The target is 50S ribosomal protein L11 methyltransferase from Enterobacteriaceae.

Target sequence: MIDFGCGSGILAIAALKLGAAKAIGVDIDPQAIQASRDNAERNGVSDRLELYLPKDQPDAMKADVVVANILAGPLRELAPLISVLPVEGGLLGLSGILASQAESVCDAYAELFTLDPVRRKRRVVPHYWP

Starting minibinder sequence: PVKIIIVEFDDDGDPTSVYINPVAIVELLQELLELFAPRYGPKKVRRIKKLIAKYYSRIKSTDEEEFDFDILEFLEELDEVLDEDQ

The predicted pose of the binder on its target:
């Protein structure tokens, strides 16, 4: 799993408890990285969680589950980087946006899935309510 | 194909750029459970769903200051459910 904008690490830690073999958390805020590290230690999952500032993250990251919980501006700007993170048949969860912004964010990602094997457009299923 | 899920907020005009939105976290937790649900028996899946629903109900009725406490409690309760046999 990749938790992009991980904050306190709750999603990454929950995924590890639910059965993910490994998780990667990325956040621009060093305090968020420290909080995620502390929470992972308290929950006994530190050995399965890797934490990075964006400048330090691995090249060519891939996961079955990718979550990006960041602002709509960065979601659109980083779409080329985020859209290549999920594997085929995987999940990409985008959050941190207003209802008025949802279409523009969806459009940015829909375009990127139409290019080549990583860029082929896939059927997008918007999910606004539980 | 990649399944894309978008979690959006009402346009009440002042999104918090610095704070984690608790509703977004719960929506994403529900999707995570659906992915891992085949690993569990139906009884354990129901217990985890009930736990997530409990946390969701608390968030909708809770001020932002209580957020960190509920997260730590959630993760501890998740361990208890997962440690149970069936």
């Amino acid at each position: 799993m990749i938790d992009f904008g991980c904050g306190s690490g709750i999603l990454a830690i929950a995924a590890l408890k639910l059965g993910a073999a490994k998780a990667i958390g990325v956040d621009i805020d060093p305090q968020a990285i420290q909080a995620s590290r502390d929470n992972a230690e308290r929950n006994g999952v530190s050995d399965r969680l890797e934490l990075y500032l964006p400048k330090d993250q691995p090249d060519a990251m891939k996961a079955d589950v990718v979550v990006a919980n960041i602002l709509a501006g960065p979601l659109r700007e980083l779409a080329p980087l985020i859209s290549v993170l999920p594997v085929e048949g995987g999940l990409l969860g985008l959050s941190g946006i207003l209802a008025s912004q949802a279409e523009s964010v969806c459009d940015a990602y829909a375009e990127l899935f139409t290019l080549d094997p990583v860029r082929r457009k896939r059927r997008v299923v918007p999910h606004y309510w539980p | 194909p990649v399944k894309i899920i978008i979690v959006e907020f009402d346009d009440d005009g002042d999104p918090t750029s610095v704070y984690i939105n608790p509703v977004a976290i719960v929506e994403l937790l529900q999707e995570l459970l659906e992915l891992f649900a085949p690993r569990y028996g139906p009884k354990k899946v129901r217990r985890i769903k009930k736990l997530i629903a409990k946390y969701y109900s608390r968030i909708k009725s809770t001020d932002e200051e209580e957020f960190d406490f509920d997260i730590l409690e959630f993760l501890e309760e998740l361990d208890e459910v997962l440690d149970e046999d069936q």

All structures and binding outcomes described here are computed predictions rather than experimental measurements.

## Variant 1

If K3R/L75F is engineered into the starting design, the first parent, predicted binding is about unchanged. Binder Arg3, in the first strand, keeps the backbone hydrogen bonds to target Gly90 and Leu92 but lies near the like-charged target Arg119. In helix 3, Phe75 retains the leucine's contacts and adds target Ile10. The pose shifts, and binder Asp79 stops packing against target Lys17, so gains and losses may cancel. The parent is retained.

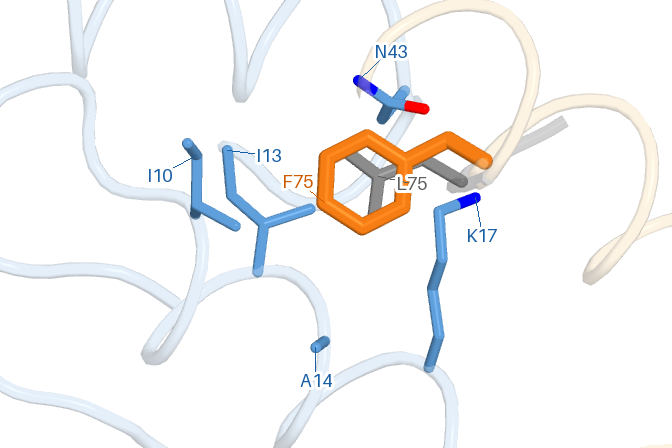
L75F is shown with target Ile10, Ile13, Ala14, Lys17 and Asn43 (old side chain gray, new orange, target residues blue). Each close-up shows one of several predicted models, with close polar atoms joined by dashes; some don't hold up in repeat predictions, and the text doesn't count them.

## Variant 2

For L75T/D79R, the computed verdict is an impaired binder. Binder Leu75 lies against target Ile13, Ala14, Lys17 and Asn43, whereas the smaller, polar threonine keeps only Asn43, to which it hydrogen-bonds. Reversing the charge at binder position 79 removes the salt bridge to target Lys17. Either loss could weaken the hold of helix 3, and neither replacement is kept.

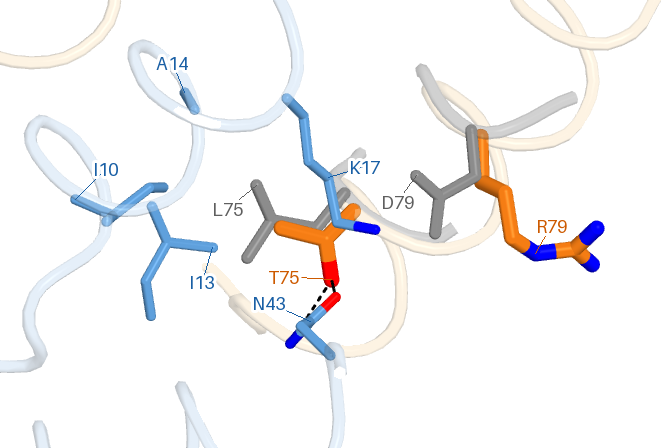
L75T/D79R is shown with target Ile13, Ala14, Lys17 and Asn43.

## Variant 3

There is reason to expect that I6V/R39N makes binding neither stronger nor weaker. Binder Val6 preserves the strand's packing against target Leu94, Ile97 and Cys106 and adds backbone hydrogen bonds to target Arg123 and Val125. In helix 1, the shorter Asn39 loses the arginine's hydrogen bond to the backbone of target Gly19. That bond may be dispensable, or its loss offset. The parent stands.

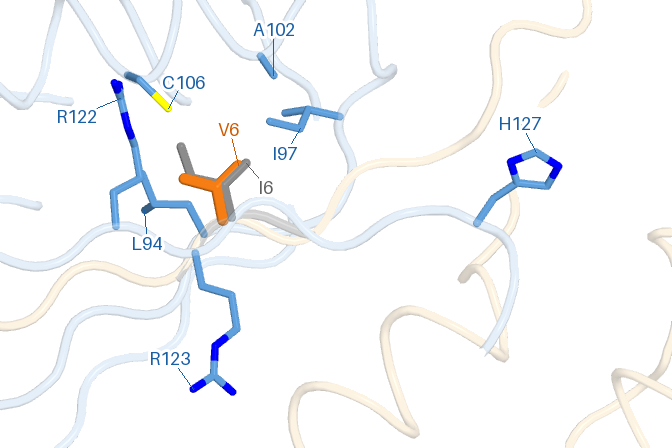
I6V is shown with target Leu94, Ile97, Cys106 and Arg123.

## Variant 4

I6A/E8Y/L32F hurts modelled binding and is discarded. Binder Ala6 gives up packing against target Leu94, Ile97 and Cys106, while Tyr8 trades target Ala99 for Ile97 and the Arg120–Arg123 stretch. Binder Phe32 exchanges target Met1 and Leu11 for Leu18 and Val65, and the pose moves. Lost hydrophobic bulk at position 6 is a plausible cause, but so is either new ring.

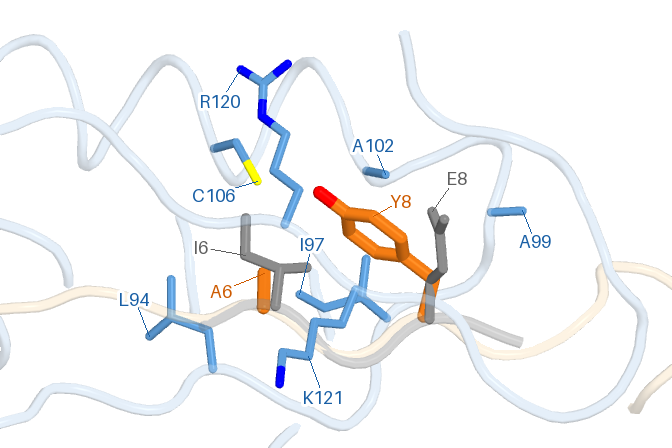
I6A/E8Y is shown with target Leu94, Ile97, Ala102, Cys106 and Arg120.

## Variant 5

With I6V/V7A/E31V built in, the target is predicted to find an essentially unchanged partner. Binder Val6 and Ala7 keep their predecessors' contacts, including the backbone hydrogen bond from position 7 to target Leu94. Binder Val31 only grazes target Leu91, where glutamate has no lasting contact. The strand appears to tolerate modest trimming, but the parent is retained.

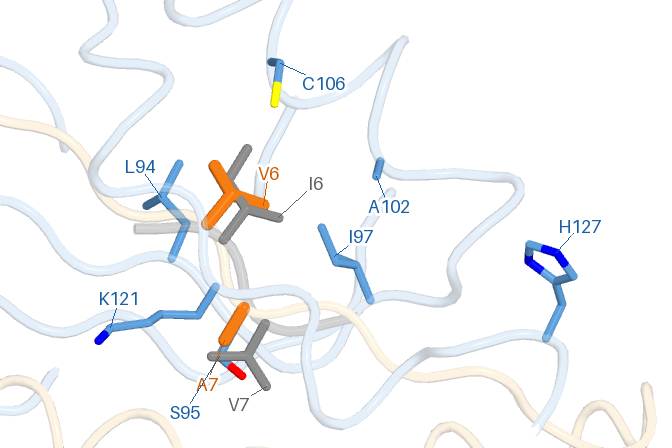
I6V/V7A is shown with target Leu94, Ser95, Ile97 and Cys106.

## Variant 6

The predicted verdict on I4L/P15K/R39E is impaired binding. Binder Leu4 keeps target Leu92 but exchanges Phe113 for Leu94. In a binder loop, Lys15 loses the proline's packing against target Leu98, and binder Glu39 loses target Gly19. Because variant 3 tolerates losing the Gly19 bond, the altered packing or the new charges seem likelier causes. The variant is dropped.

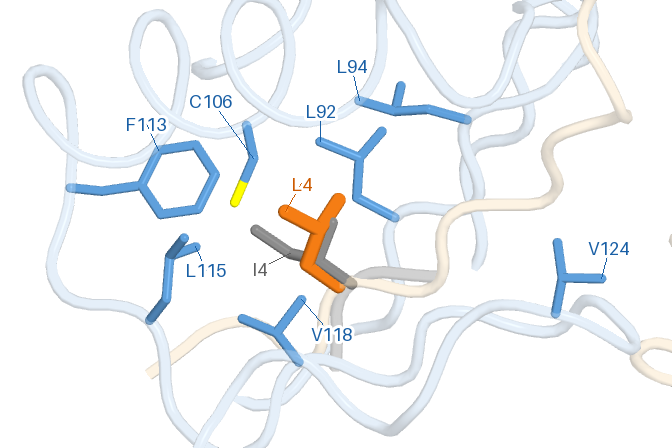
I4L is shown with target Leu92, Leu94 and Phe113.

## Variant 7

E8V/L78F is expected to make binding weaker. Binder Val8 still meets target Ala99 and Ala102, and Phe78 adds target Leu18 to Ala14 and Lys17. Nearby, however, binder Ile6 loses target Ile97 and binder Leu75 loses target Ala14. The new side chains may unsettle their neighbours, outweighing contacts gained with target Val125 and His127. Neither is carried forward.

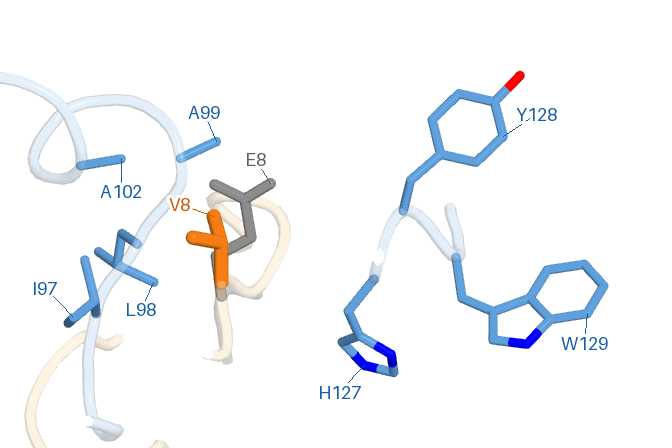
E8V is shown with target Ile97, Ala99 and Ala102.

## Variant 8

In the computed evaluation, E27D/L28G/F36I hurts binding severely and is discarded. The variant cannot be placed reliably on the target, so its contacts are unknown. In the parent's helix 1, Leu28 rests on target Leu11 and Val67, Phe36 covers target Leu18, Gly19 and Ala20, and Glu27 has no persistent partner. Glycine removes a side chain and can destabilize a helix, which, with the lost ring, plausibly undermines this face.

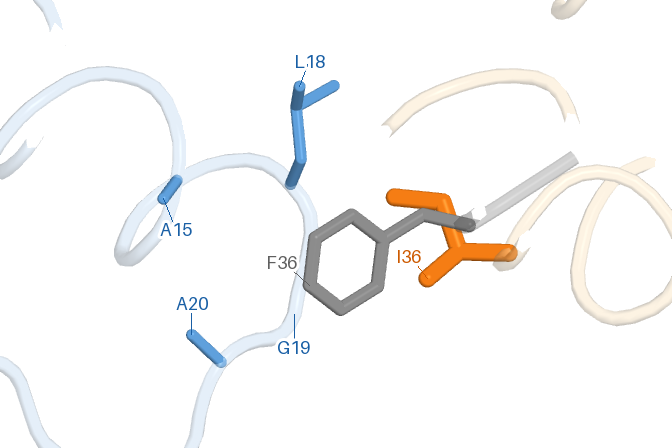
F36I, overlaid on the parent's pose, is shown with target Ala15, Leu18, Gly19 and Ala20.

## Variant 9

If L32F/Y55I is introduced, the binder is predicted to be a looser partner. Binder Phe32 gains target Leu18, Val65 and Val67 but leaves Leu11, and binder Leu35 loses target Leu91. Position 55, in helix 2, has no stable target contact with either side chain. The ring at 32 may fit poorly, consistent with variant 4, or Y55I may affect the fold. The parent stands.

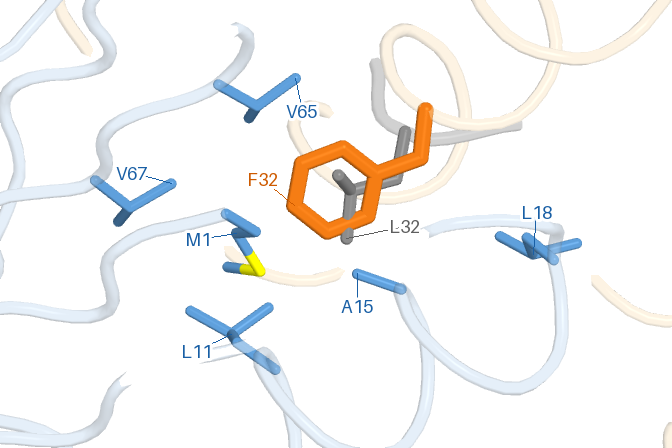
L32F is shown with target Met1, Leu11, Ala15, Leu18, Val65 and Val67.

## Variant 10

For D11S/L28Q, the modelled verdict is an impaired binder. Binder Asp11 hydrogen-bonds from a loop to target Ser100, an interaction that serine does not sustain. Binder Gln28 still touches target Leu11 and Val67 and adds Ser95, but placing an amide among hydrophobic side chains probably carries a desolvation cost. Either change could be responsible, and both are dropped.

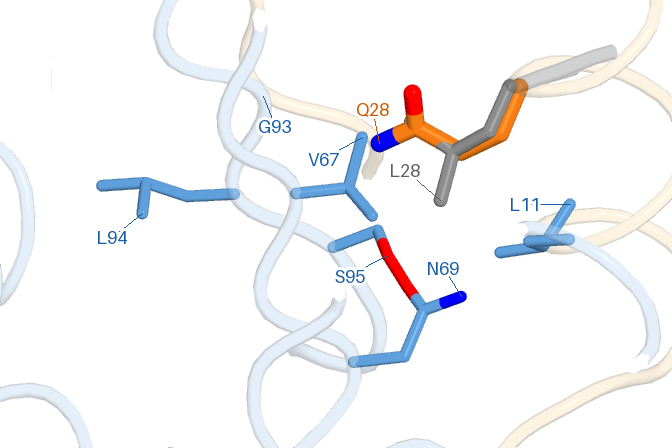
L28Q is shown with target Leu11, Val67 and Ser95.

## Variant 11

There is reason to expect weaker binding from F36V/Y55T. Binder Val36 merely brushes target Leu18, where phenylalanine spans Leu18 to Ala20, and position 55 again makes no steady contact. Despite some gains elsewhere, binder Ile25 and Leu32 lose target Ile10 and Met1, respectively. Together with variant 8, this suggests that position 36 needs a large side chain, although neither variant isolates it. The parent is retained.

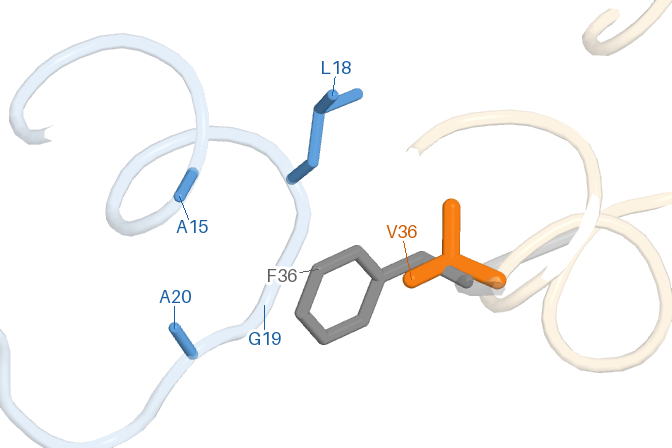
F36V is shown with target Ala15, Leu18, Gly19 and Ala20.

## Variant 12

K3R/A24G helps predicted binding and becomes the parent. Direct contacts hardly change: binder Arg3 pairs with the target strand as lysine does, and Gly24, like alanine, only skims target Asn69 and Ser95. However, binder Ile20 now packs against target Gly96 and Leu98, and binder Asn21 forms a backbone hydrogen bond to target Asn69. Removing the methyl group may let helix 1 settle closer, though a contribution from K3R cannot be excluded.

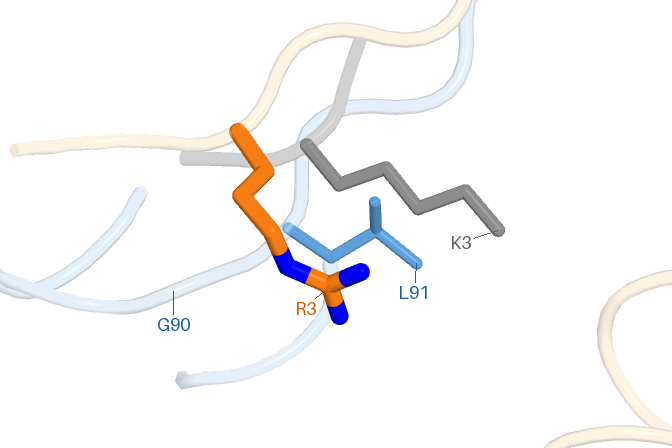
K3R is shown with target Gly90 and Leu91.

## Variant 13

Engineering I25Y/Y56F into the new parent is predicted to give a looser partner. Binder Tyr25 keeps target Ile10 and Leu11, while position 56 moves from target Tyr128 to Val125. The contacts just gained by binder Ile20 and Asn21 disappear, suggesting that the bulky tyrosine props the start of helix 1 away from the target. Neither replacement is kept.

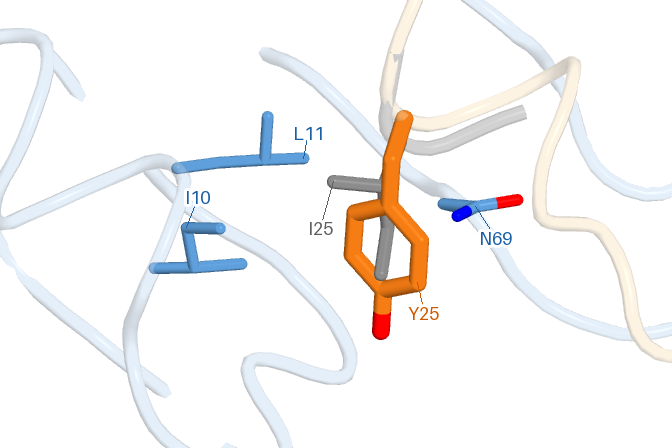
I25Y is shown with target Ile10, Leu11 and Asn69.

## Variant 14

The computed verdict on P1R/Y56F/D68N is impaired binding. Binder Arg1 keeps the backbone bond to target Gly89 and adds one to Glu88, but loses the proline's packing against target Asp116. Binder Phe56 loses target Tyr128, and loop position 68 remains unengaged. Y56F is shared with variant 13, so the tyrosine hydroxyl may matter, but the contacts do not settle the cause. The parent stands.

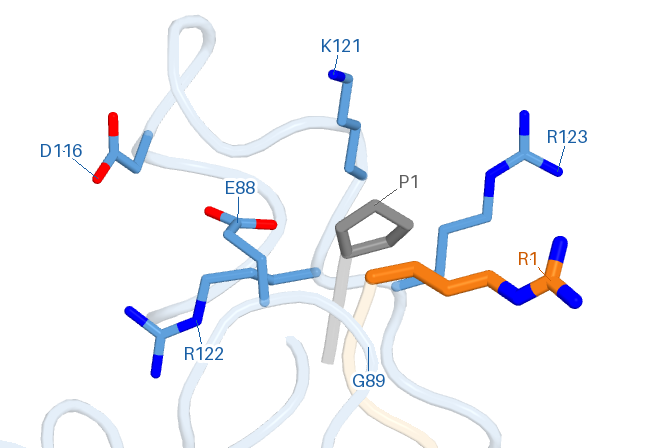
P1R is shown with target Glu88, Gly89 and Asp116.

## Variant 15

F9R/L78F is expected to weaken binding and is discarded. Binder Arg9 retains the backbone bonds to target Ile97 and Ala99, but packs against Leu98 instead of Arg123 and Val125. It may displace binder Ile20, which loses target Gly96 and Leu98. As in variant 7, binder Phe78 reaches target Leu18 while binder Leu75 loses target Ala14, hinting at crowding along helix 3.

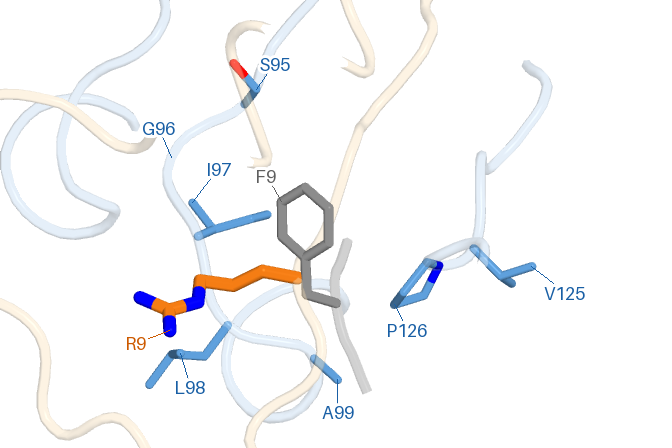
F9R is shown with target Gly96, Ile97, Leu98, Ala99 and Val125.

## Variant 16

When evaluated, P1S/V7A/E8A helps modelled binding and becomes the parent. Binder Ser1 makes the same backbone bonds as Arg1 in variant 14, and Ala7 stays paired with target Leu94 while releasing Ser95. Binder Ala8 packs against target Ile97 and Ala99, giving up Ala102, a salt bridge to Arg120 and contacts along Lys121–Arg123. The backbone of binder Gly24 now hydrogen-bonds to target Ser95, and binder Ile71 reaches target Ser8. Smaller strand residues may allow a closer fit, but no single replacement can be credited.

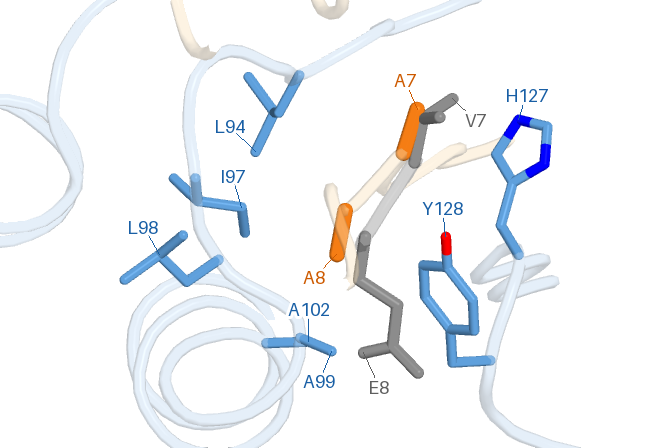
V7A/E8A is shown with target Leu94, Ile97, Ala99 and Ala102.

## Variant 17

If E27Q/L72Q is added, the target is predicted to find a tighter partner, and both replacements are kept. In helix 3, Gln72 exchanges the leucine's packing against target Arg42 for a hydrogen bond to target Asn43, so an amide probably suits this polar patch. Binder Gln27, like glutamate, scarcely meets target Ser95, although removing its charge could also contribute.

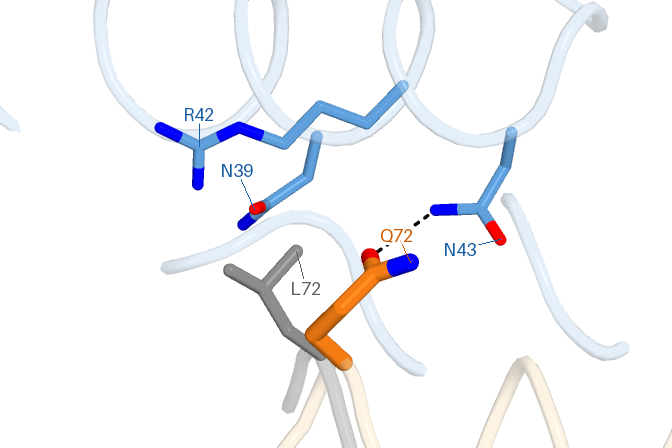
L72Q is shown with target Asn39, Arg42 and Asn43.

## Resulting design

The best design overall is variant 17, which carries P1S/K3R/V7A/E8A/A24G/E27Q/L72Q. It is predicted to bind far better than the starting design, with a confidently modelled interface.

Final sequence: SVRIIIAAFDDDGDPTSVYINPVGIVQLLQELLELFAPRYGPKKVRRIKKLIAKYYSRIKSTDEEEFDFDIQEFLEELDEVLDEDQ

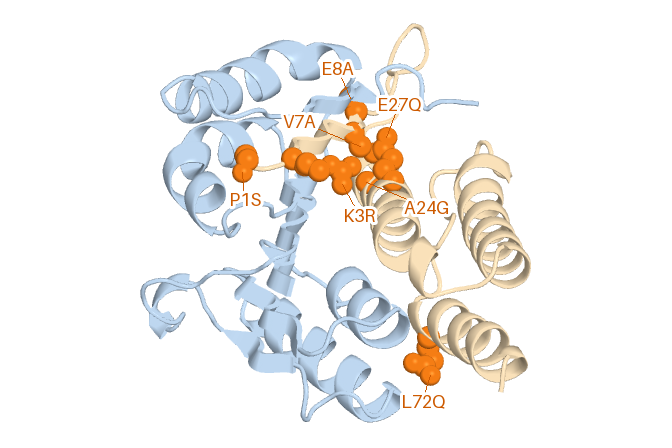
The final complex is shown with the target pale blue, the binder pale orange and side chains that differ from the start as orange spheres.

## What the target favors

The predictions favor a binder whose residues 1–9 pair through the backbone with target Gly89–Ala99, with branched hydrophobic side chains at binder positions 4 and 6. Small residues at binder positions 7, 8 and 24 accompany improvements, probably by letting helix 1 approach target Asn69 and Ser95.

On helix 1, they favor aliphatic Ile25, Leu28 and Leu32 against target Ile10, Leu11, Ala15 and Val67, and aromatic Phe36 over target Leu18–Ala20. On helix 3, they favor glutamine at 72 near target Asn43, leucine or phenylalanine at 75, leucine at 78, and aspartate at 79 opposite target Lys17.

Because every variant combines replacements, the cautions are inferences. The predictions disfavor aromatic rings at binder positions 25, 32 and 78, polar residues at 28 and 75, loss of the rings at 9 and 36, deep truncation at 6 or 28, and a positive charge at 79.